Reshaping a minibinder against an archaeal thioredoxin

Target, an archaeal thioredoxin: MPLLDRLNRIVGGTISDLREGSFDDFVEGSRLAFVDFWASWCRPCRAMAPVIRSLAREYTDIAFGKVDTEAERALAERFAVRSIPTYLLFRNGKVVERFPGVATRDRLARKIEKWR

Starting binder, 94 residues: MSITLEEVKELLEENDGQIRFDTGVLVLDLAQDEDGEVALTNVGYSPAATDEEKEGLDEIFKAIIAAAFIDAEAMLDAFNSFVEEAGLTIEVSQ

Computed backbone of the complex, before any changes:
């Protein structure tokens, strides 16, 4: 595991950029992982970014990652991400929650707490 | 022209959980979550929009997005208000 990723886990509030080659290790390496599927042209994705950062700062025991769907089309296809933003919650490497579109901080936090 | 939450849910069910409304000026993309609720996935310029029509749309995009943080009906109310004030029609795809 790269040193920078270890330091980011220790500090908390870090959202990792995920690619095909690092994705499985990321979601399997934590009990819970929250993954943000986004693209730069997506206005609602940009509006959600501060919400996701806020969650990452609060839930330091959870791995937070993001996938640029323009750069990582295979990952989007693998998880049937047909619209963005989409948020997936993984427990022990398996999808347990899926949220297409804009969602409130409270709704996302409730789902995290459900699986914590 | 106005579109209701009920009509949106029917269209989403008929279109495998995602749709685009294209007004010729702006587009609104919607998806249906596992609970059957409507969620905003995109708002942006229609491919048919002229440079003149694009002016001022950023404020409309912000209003629709802010309304989406309240609920789907608030979001649709904002969208419908723009469509009605601008005298636009809606084309559905996907």
């Amino acid at each position: 595991m790269p040193l920078l990723d270890r330091l980011n886990r220790i500090v908390g509030g870090t959202i990792s950029d995920l690619r095909e080659g690092s994705f499985d290790d990321f979601v399997e390496g934590s009990r819970l992982a929250f993954v943000d599927f986004w693209a730069s042209w997506c206005r609602p994705c940009r509006a959600m970014a501060p919400v996701i950062r806020s969650l990452a700062r609060e839930y330091t025991d959870i791995a937070f990652g993001k996938v640029d769907t323009e750069a990582e089309r295979a990952l989007a296809e693998r998880f049937a991400v047909r619209s963005i933003p989409t948020y997936l919650l993984f427990r022990n490497g398996k999808v347990v929650e899926r949220f297409p579109g804009v969602a409130t901080r409270d709704r996302l936090a409730r789902k995290i707490e459900k699986w914590r | 022209m106005s579109i209701t939450l009920e009509e949106v849910k029917e269209l989403l069910e008929e279109n495998d959980g995602q749709i685009r409304f294209d007004t010729g000026v702006l587009v609104l993309d919607l998806a249906q979550d596992e609970d059957g609720e409507v969620a905003l996935t995109n708002v942006g310029y229609s491919p048919a929009a002229t440079d003149e029509e694009k002016e001022g749309l950023d404020e409309i995009f912000k209003a629709i997005i802010a309304a989406a943080f309240i609920d789907a009906e608030a979001m649709l109310d904002a969208f419908n208000s723009f469509v009605e004030e601008a005298g636009l029609t809606i084309e559905v795809s996907q």

The target's site combined a largely hydrophobic patch (P44, A47, M48, V51, P100, G101, V102) with the positive charges of R43, R82, R107 and K111. The binder met it with strands, loops and its second helix, and its L40 hydrogen bonded backbone to backbone with target V102.

Every outcome here is a prediction from a modeled complex, so neither structures nor binding were measured. Each trial swapped binder residues in the template, meaning the best design so far.

With A39G/F61Y applied in trial 1, binding was predicted to weaken sharply. Binder A39 had rested on target G101, and F61 on target R43. The variant had no reliable docking, so neither swap could be singled out.

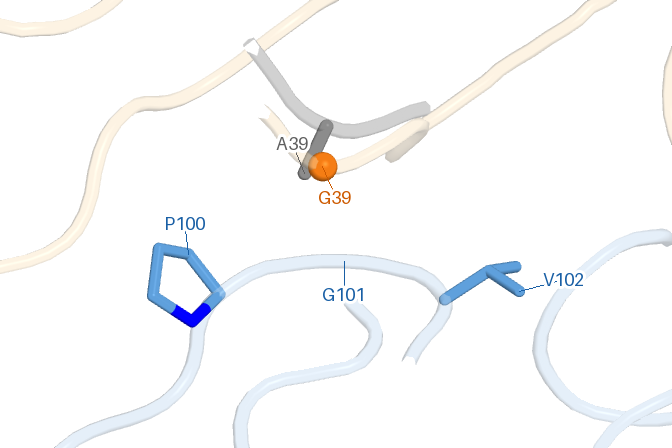
A39G near target P100, G101 and V102, with the old side chain gray, the new one orange and target residues blue. Only one of the repeated predictions is pictured each time, with dashes for its possible hydrogen bonds; a bond that most other predictions lack is treated as absent in the text.

Modeling N42D/F69W in trial 2 suggested far poorer binding. Binder N42 had only grazed target W41 and P44, while F69 had lain against target A47, M48, V51 and V102. Tryptophan may have been too bulky there, but no dependable complex emerged to show it.

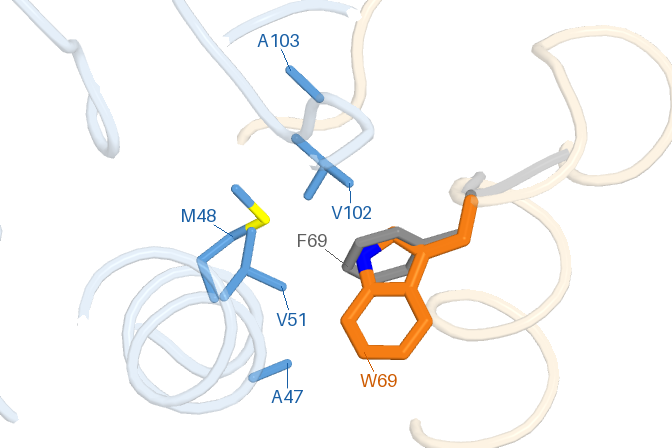
F69W beside target A47, M48, V51 and V102.

Next to the template, trial 3's D35Y/I65D was expected to bind much worse. The swaps removed a salt bridge to target R107 and replaced a hydrophobic contact on target R43 with a charge. Either could have hurt, and the variant's placement was uncertain.

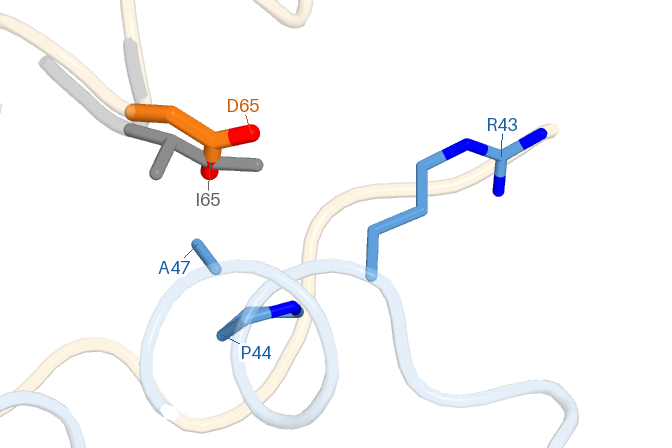
I65D laid onto the earlier pose, near target R43, P44 and A47.

Trial 4 set D16W/A39M against the template, and the prediction was roughly a tie. Binder D16 had held target R82 through a salt bridge and a backbone hydrogen bond, whereas tryptophan only brushed it. Methionine reached target P100 and A103 instead of G101, perhaps compensating, though binder D35 also lost its bridge to target R107. The template stayed.

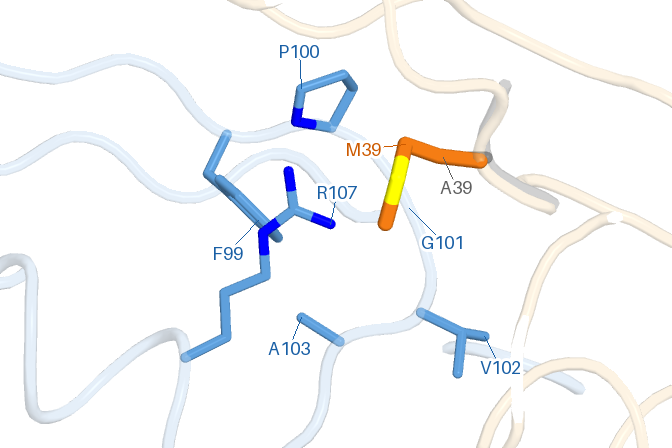
A39M among target P100, G101 and A103.

In trial 5, L40V/A68V brought a large predicted loss of affinity. Binder L40 had contacted target P44 and V102, and A68 had also leaned on V102. Valine shortened one side chain and enlarged the other, plausibly spoiling the fit, though no trustworthy pose remained.

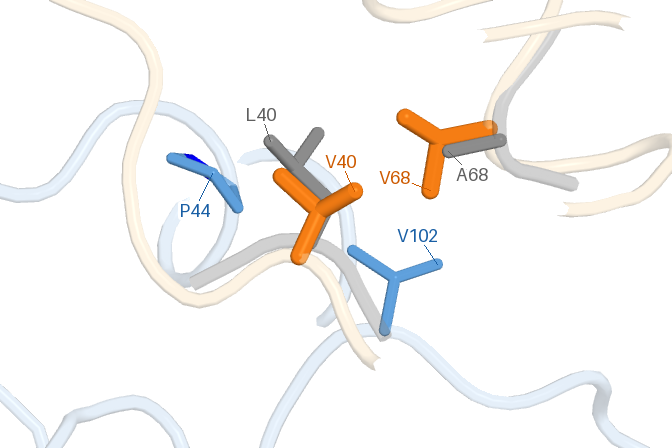
L40V/A68V laid onto the earlier pose, beside target P44 and V102.

When trial 6 applied D35N/A68V, computed binding fell steeply. Asparagine removed the charge that had paired with target R107, and valine again added bulk near target V102. This variant also docked unconvincingly. Appearing in both losses made A68V a suspect, but it was never tried alone.

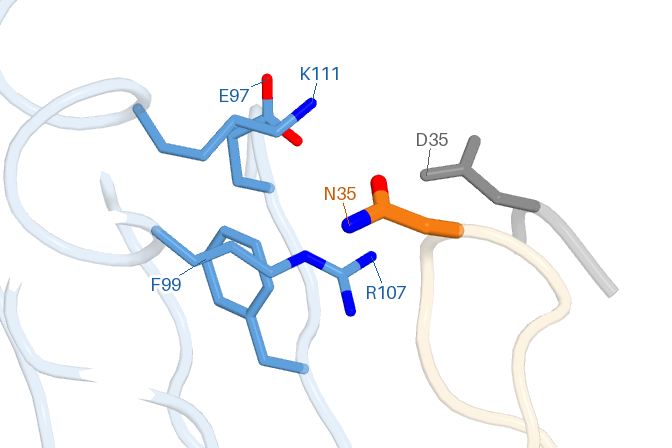
D35N laid onto the earlier pose, near target R107 and K111.

The model of D58E in trial 7 pointed to better binding. Aspartate on the binder's second helix had hardly reached target R43, while glutamate formed a salt bridge with it. One extra methylene apparently carried the same charge into range. D58E joined the template.

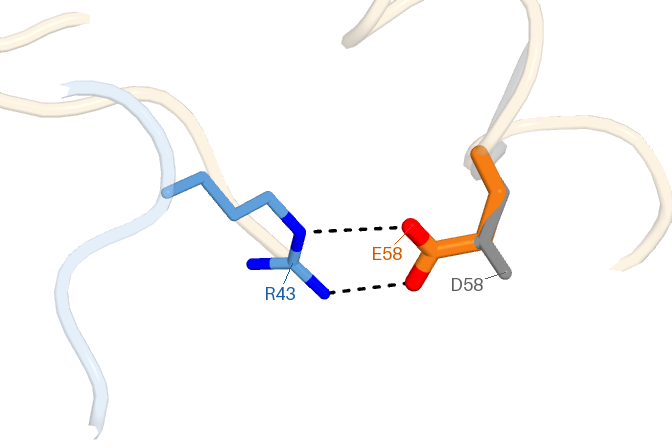
D58E beside target R43.

Compared with that template, D33Q/A39V in trial 8 was predicted to bind about equally well. Glutamine kept touching target P100 and traded the salt bridge to target R107 for hydrogen bonds to R107 and the P100 backbone. Valine sat on target G101 as alanine had. Elsewhere, binder D35 lost a bridge to target K111, and binder E34 no longer lay near the like-charged target E97. Gains and losses may have canceled, and neither swap was kept.

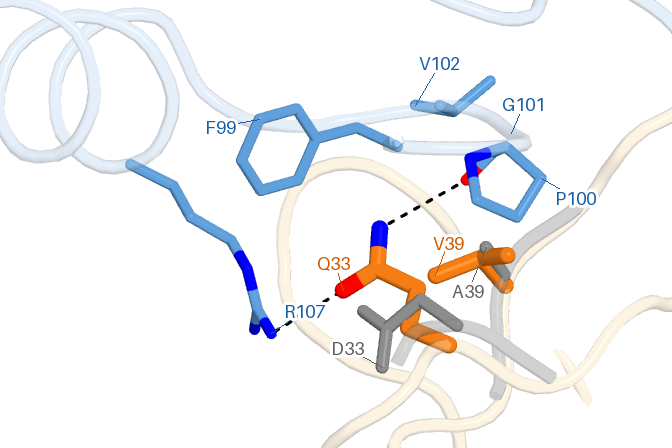
D33Q/A39V near target P100, G101 and R107.

Trial 9 tested F61Y alone, and the predicted advantage went to the template by a wide margin. Tyrosine still lay against target R43, but binder V43 lost its backbone hydrogen bond to that arginine. The added hydroxyl may have disturbed the arrangement, which could also help explain trial 1.

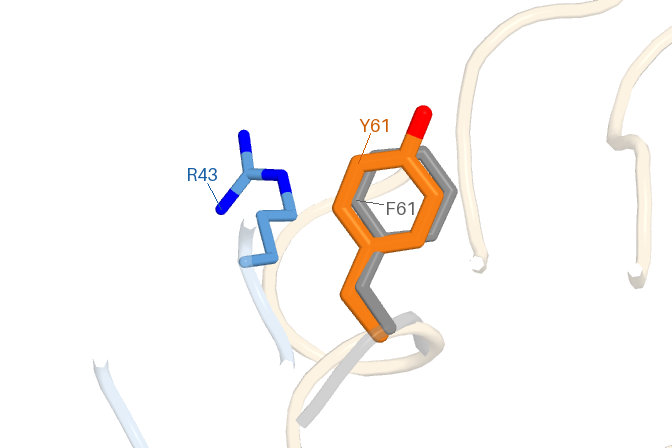
F61Y against target R43.

For Q18L/F82Y in trial 10, the result was a predicted affinity gain. Leucine contacted target R82 as glutamine had, possibly suiting the arginine's hydrocarbon stem better. Binder position 82 made no lasting target contact with either ring. The contacts did not settle which swap helped, and both entered the template.

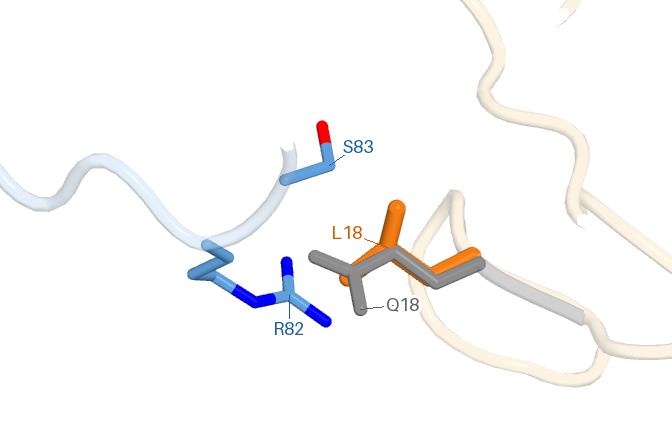
Q18L near target R82 and S83.

Introducing F61Q/F69M in trial 11 was expected to loosen binding greatly. Glutamine scarcely met target R43, where phenylalanine had packed, and methionine retained only target A47 from the old ring's hydrophobic patch. Binder V43 lost its hydrogen bond to target R43, and binder A68 left target V102. Thinner packing probably contributed.

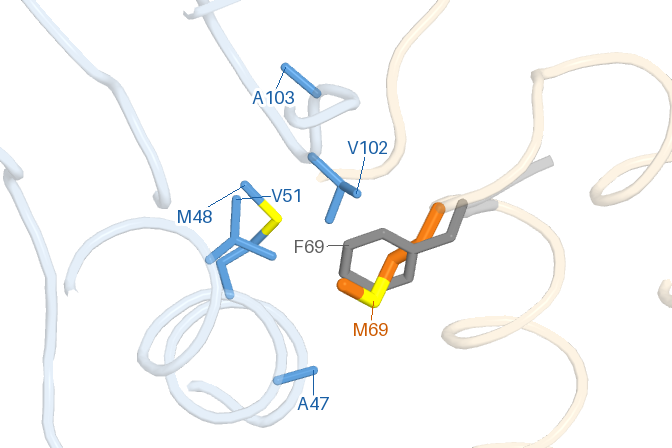
F69M facing target A47, M48, V51 and V102.

Modeling D33E/E58Y in trial 12 indicated much poorer binding. Binder D33 had touched target P100 and paired with target R107, while E58 had paired with target R43. Tyrosine could not supply that second bridge, a plausible cost, but without a credible pose the longer acid's role stayed unclear.

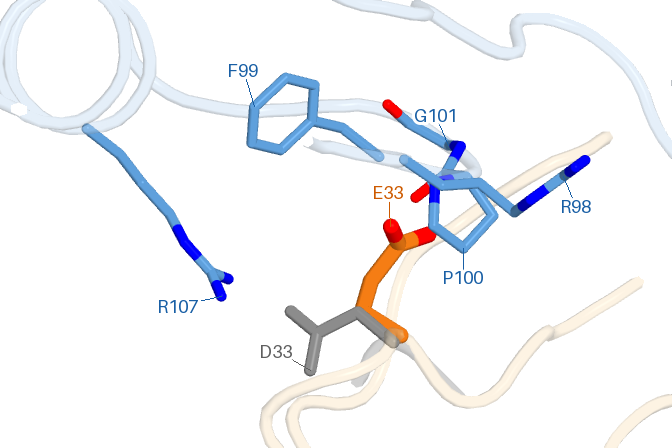
D33E laid onto the earlier pose, near target P100 and R107.

Relative to the template, trial 13's D16S/F69L was predicted to bind better. Serine kept the backbone hydrogen bond to target R82 but gave up the salt bridge. Leucine only skimmed the patch phenylalanine had covered, along with target T104, and binder A68 lost contact with target V102. These lighter contacts did not explain the improvement. Both swaps were carried forward.

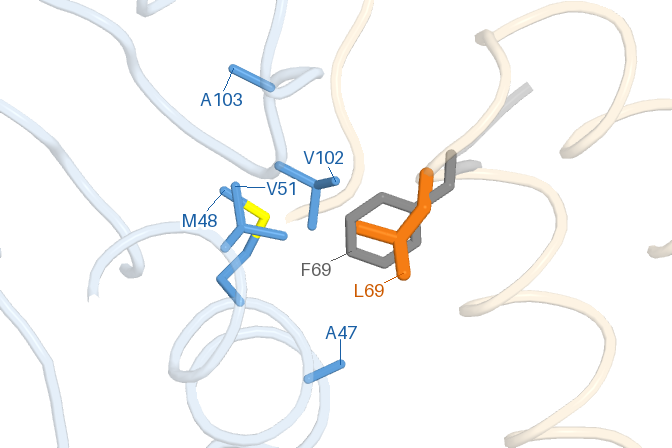
F69L facing target A47, M48, V51 and V102.

Trial 14 matched V43A/F61M against the new template, and the prediction favored the template. Alanine preserved the backbone hydrogen bond to target R43, and methionine still lay against that arginine, but binder S16 lost its bond to target R82. A flexible chain may have supported R43 less well than a ring, although the valine swap could also have been responsible.

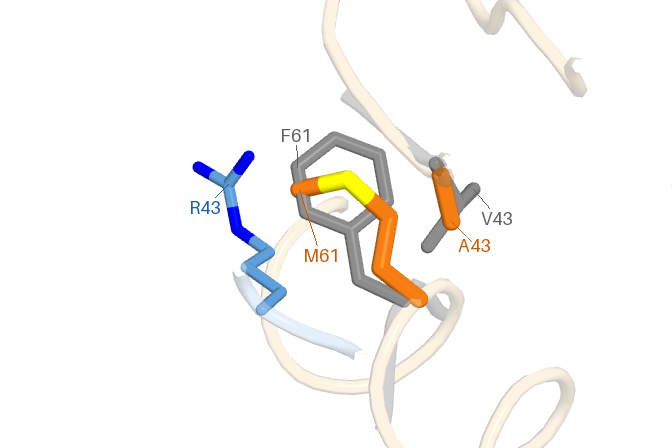
V43A/F61M around target R43.

I65A in trial 15 produced a large drop in predicted affinity. Isoleucine had pressed against target R43, whereas alanine merely grazed target A47. Binder A68 regained contact with target V102, evidently too little to compensate. This lone swap suggested that position 65 needed hydrophobic bulk, consistent with the loss involving I65D.

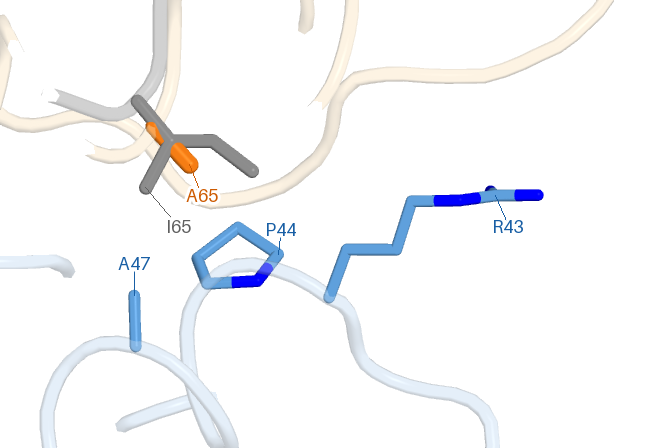
I65A near target R43, P44 and A47.

With L18F/D35S in trial 16, modeled binding weakened markedly. Phenylalanine contacted target S83 instead of R82. Serine hardly touched target R107, where aspartate had bridged both R107 and K111. Losing those two charge pairs was a likely cost, though the ring may have added to it.

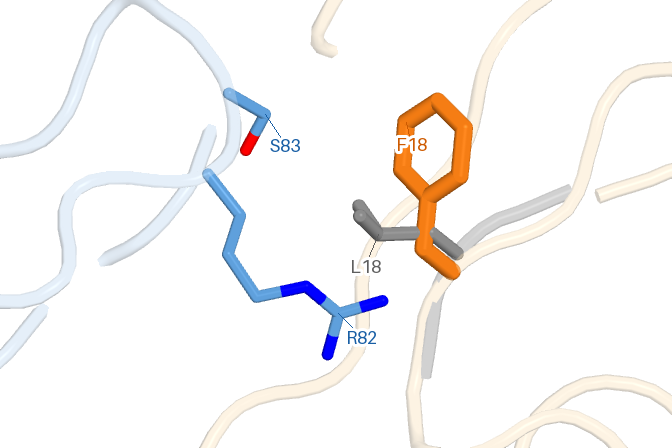
L18F near target R82 and S83.

The calculation for D33N/Q94E in trial 17 suggested far weaker binding. Asparagine stayed on target P100 but lost the bridge to target R107, without the hydrogen bonds glutamine had made in trial 8. Binder position 94 had no stable target contact before or after. Binder E37 gained contact with target R107, while binder S16 lost its bond to target R82. The missing bridge seemed the likeliest cause.

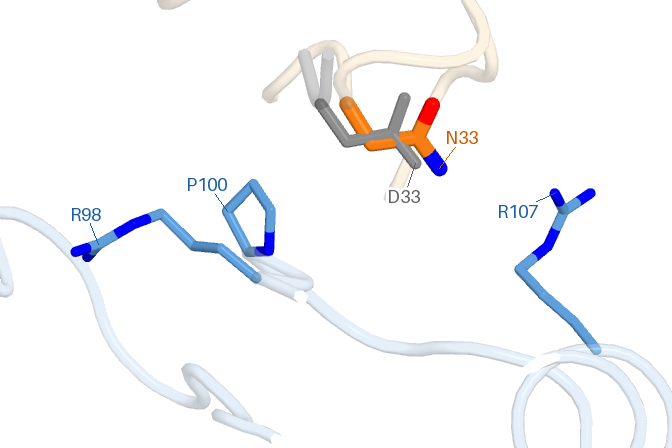
D33N near target P100 and R107.

Beside the template, L40K/L69Q in trial 18 was expected to bind far worse. Binder L40 had nestled against target P44 and V102, and L69 had lightly met the neighboring hydrophobic patch. Charged and polar replacements probably suited that surface poorly, though the variant could not be placed with confidence.

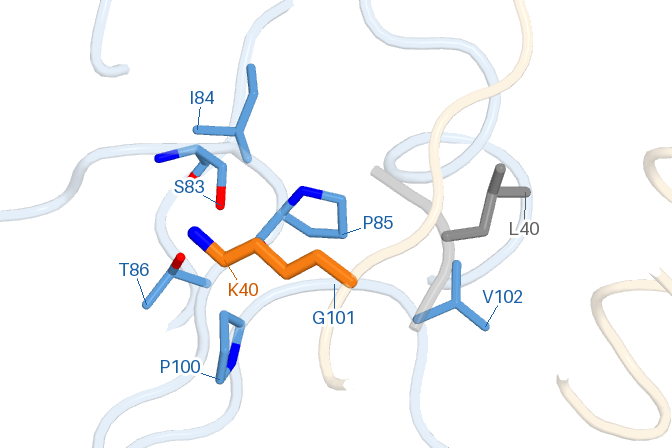
L40K laid onto the earlier pose, near target P85, G101 and V102.

The best design came from trial 13 and carried D16S/Q18L/D58E/F69L/F82Y. It was predicted to bind far better than the start, with a confidently modeled interface.

Final binder: MSITLEEVKELLEENSGLIRFDTGVLVLDLAQDEDGEVALTNVGYSPAATDEEKEGLEEIFKAIIAAALIDAEAMLDAFNSYVEEAGLTIEVSQ

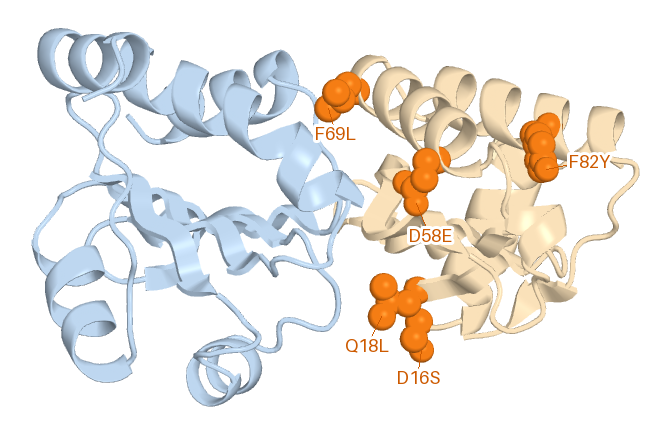
The final complex, with the target pale blue, the binder pale orange and the changed side chains as orange spheres.

The predictions favor a binder that surrounds target R43, with phenylalanine at binder position 61, a bulky hydrophobic residue at 65, a glutamate long enough to reach from 58, and a backbone hydrogen bond from 43. Single swaps gave the clearest evidence here, favoring glutamate over aspartate at 58 and arguing against tyrosine at 61 or alanine at 65.

Elsewhere the evidence came from paired swaps and was less certain. The models favor keeping binder L40 against target P44 and V102, with its backbone bond, and aspartates at binder 33 and 35 facing target R107 and K111. Glutamine at 33 was tolerated alongside valine at 39. Near target R82, the preferred design had serine at binder 16 and leucine at 18, with no salt bridge, and its leucine at 69 needed little contact. The predictions counsel caution about adding bulk at binder 68 or 69, putting polar side chains against the hydrophobic patch, or removing the acids that meet target R43, R107 and K111.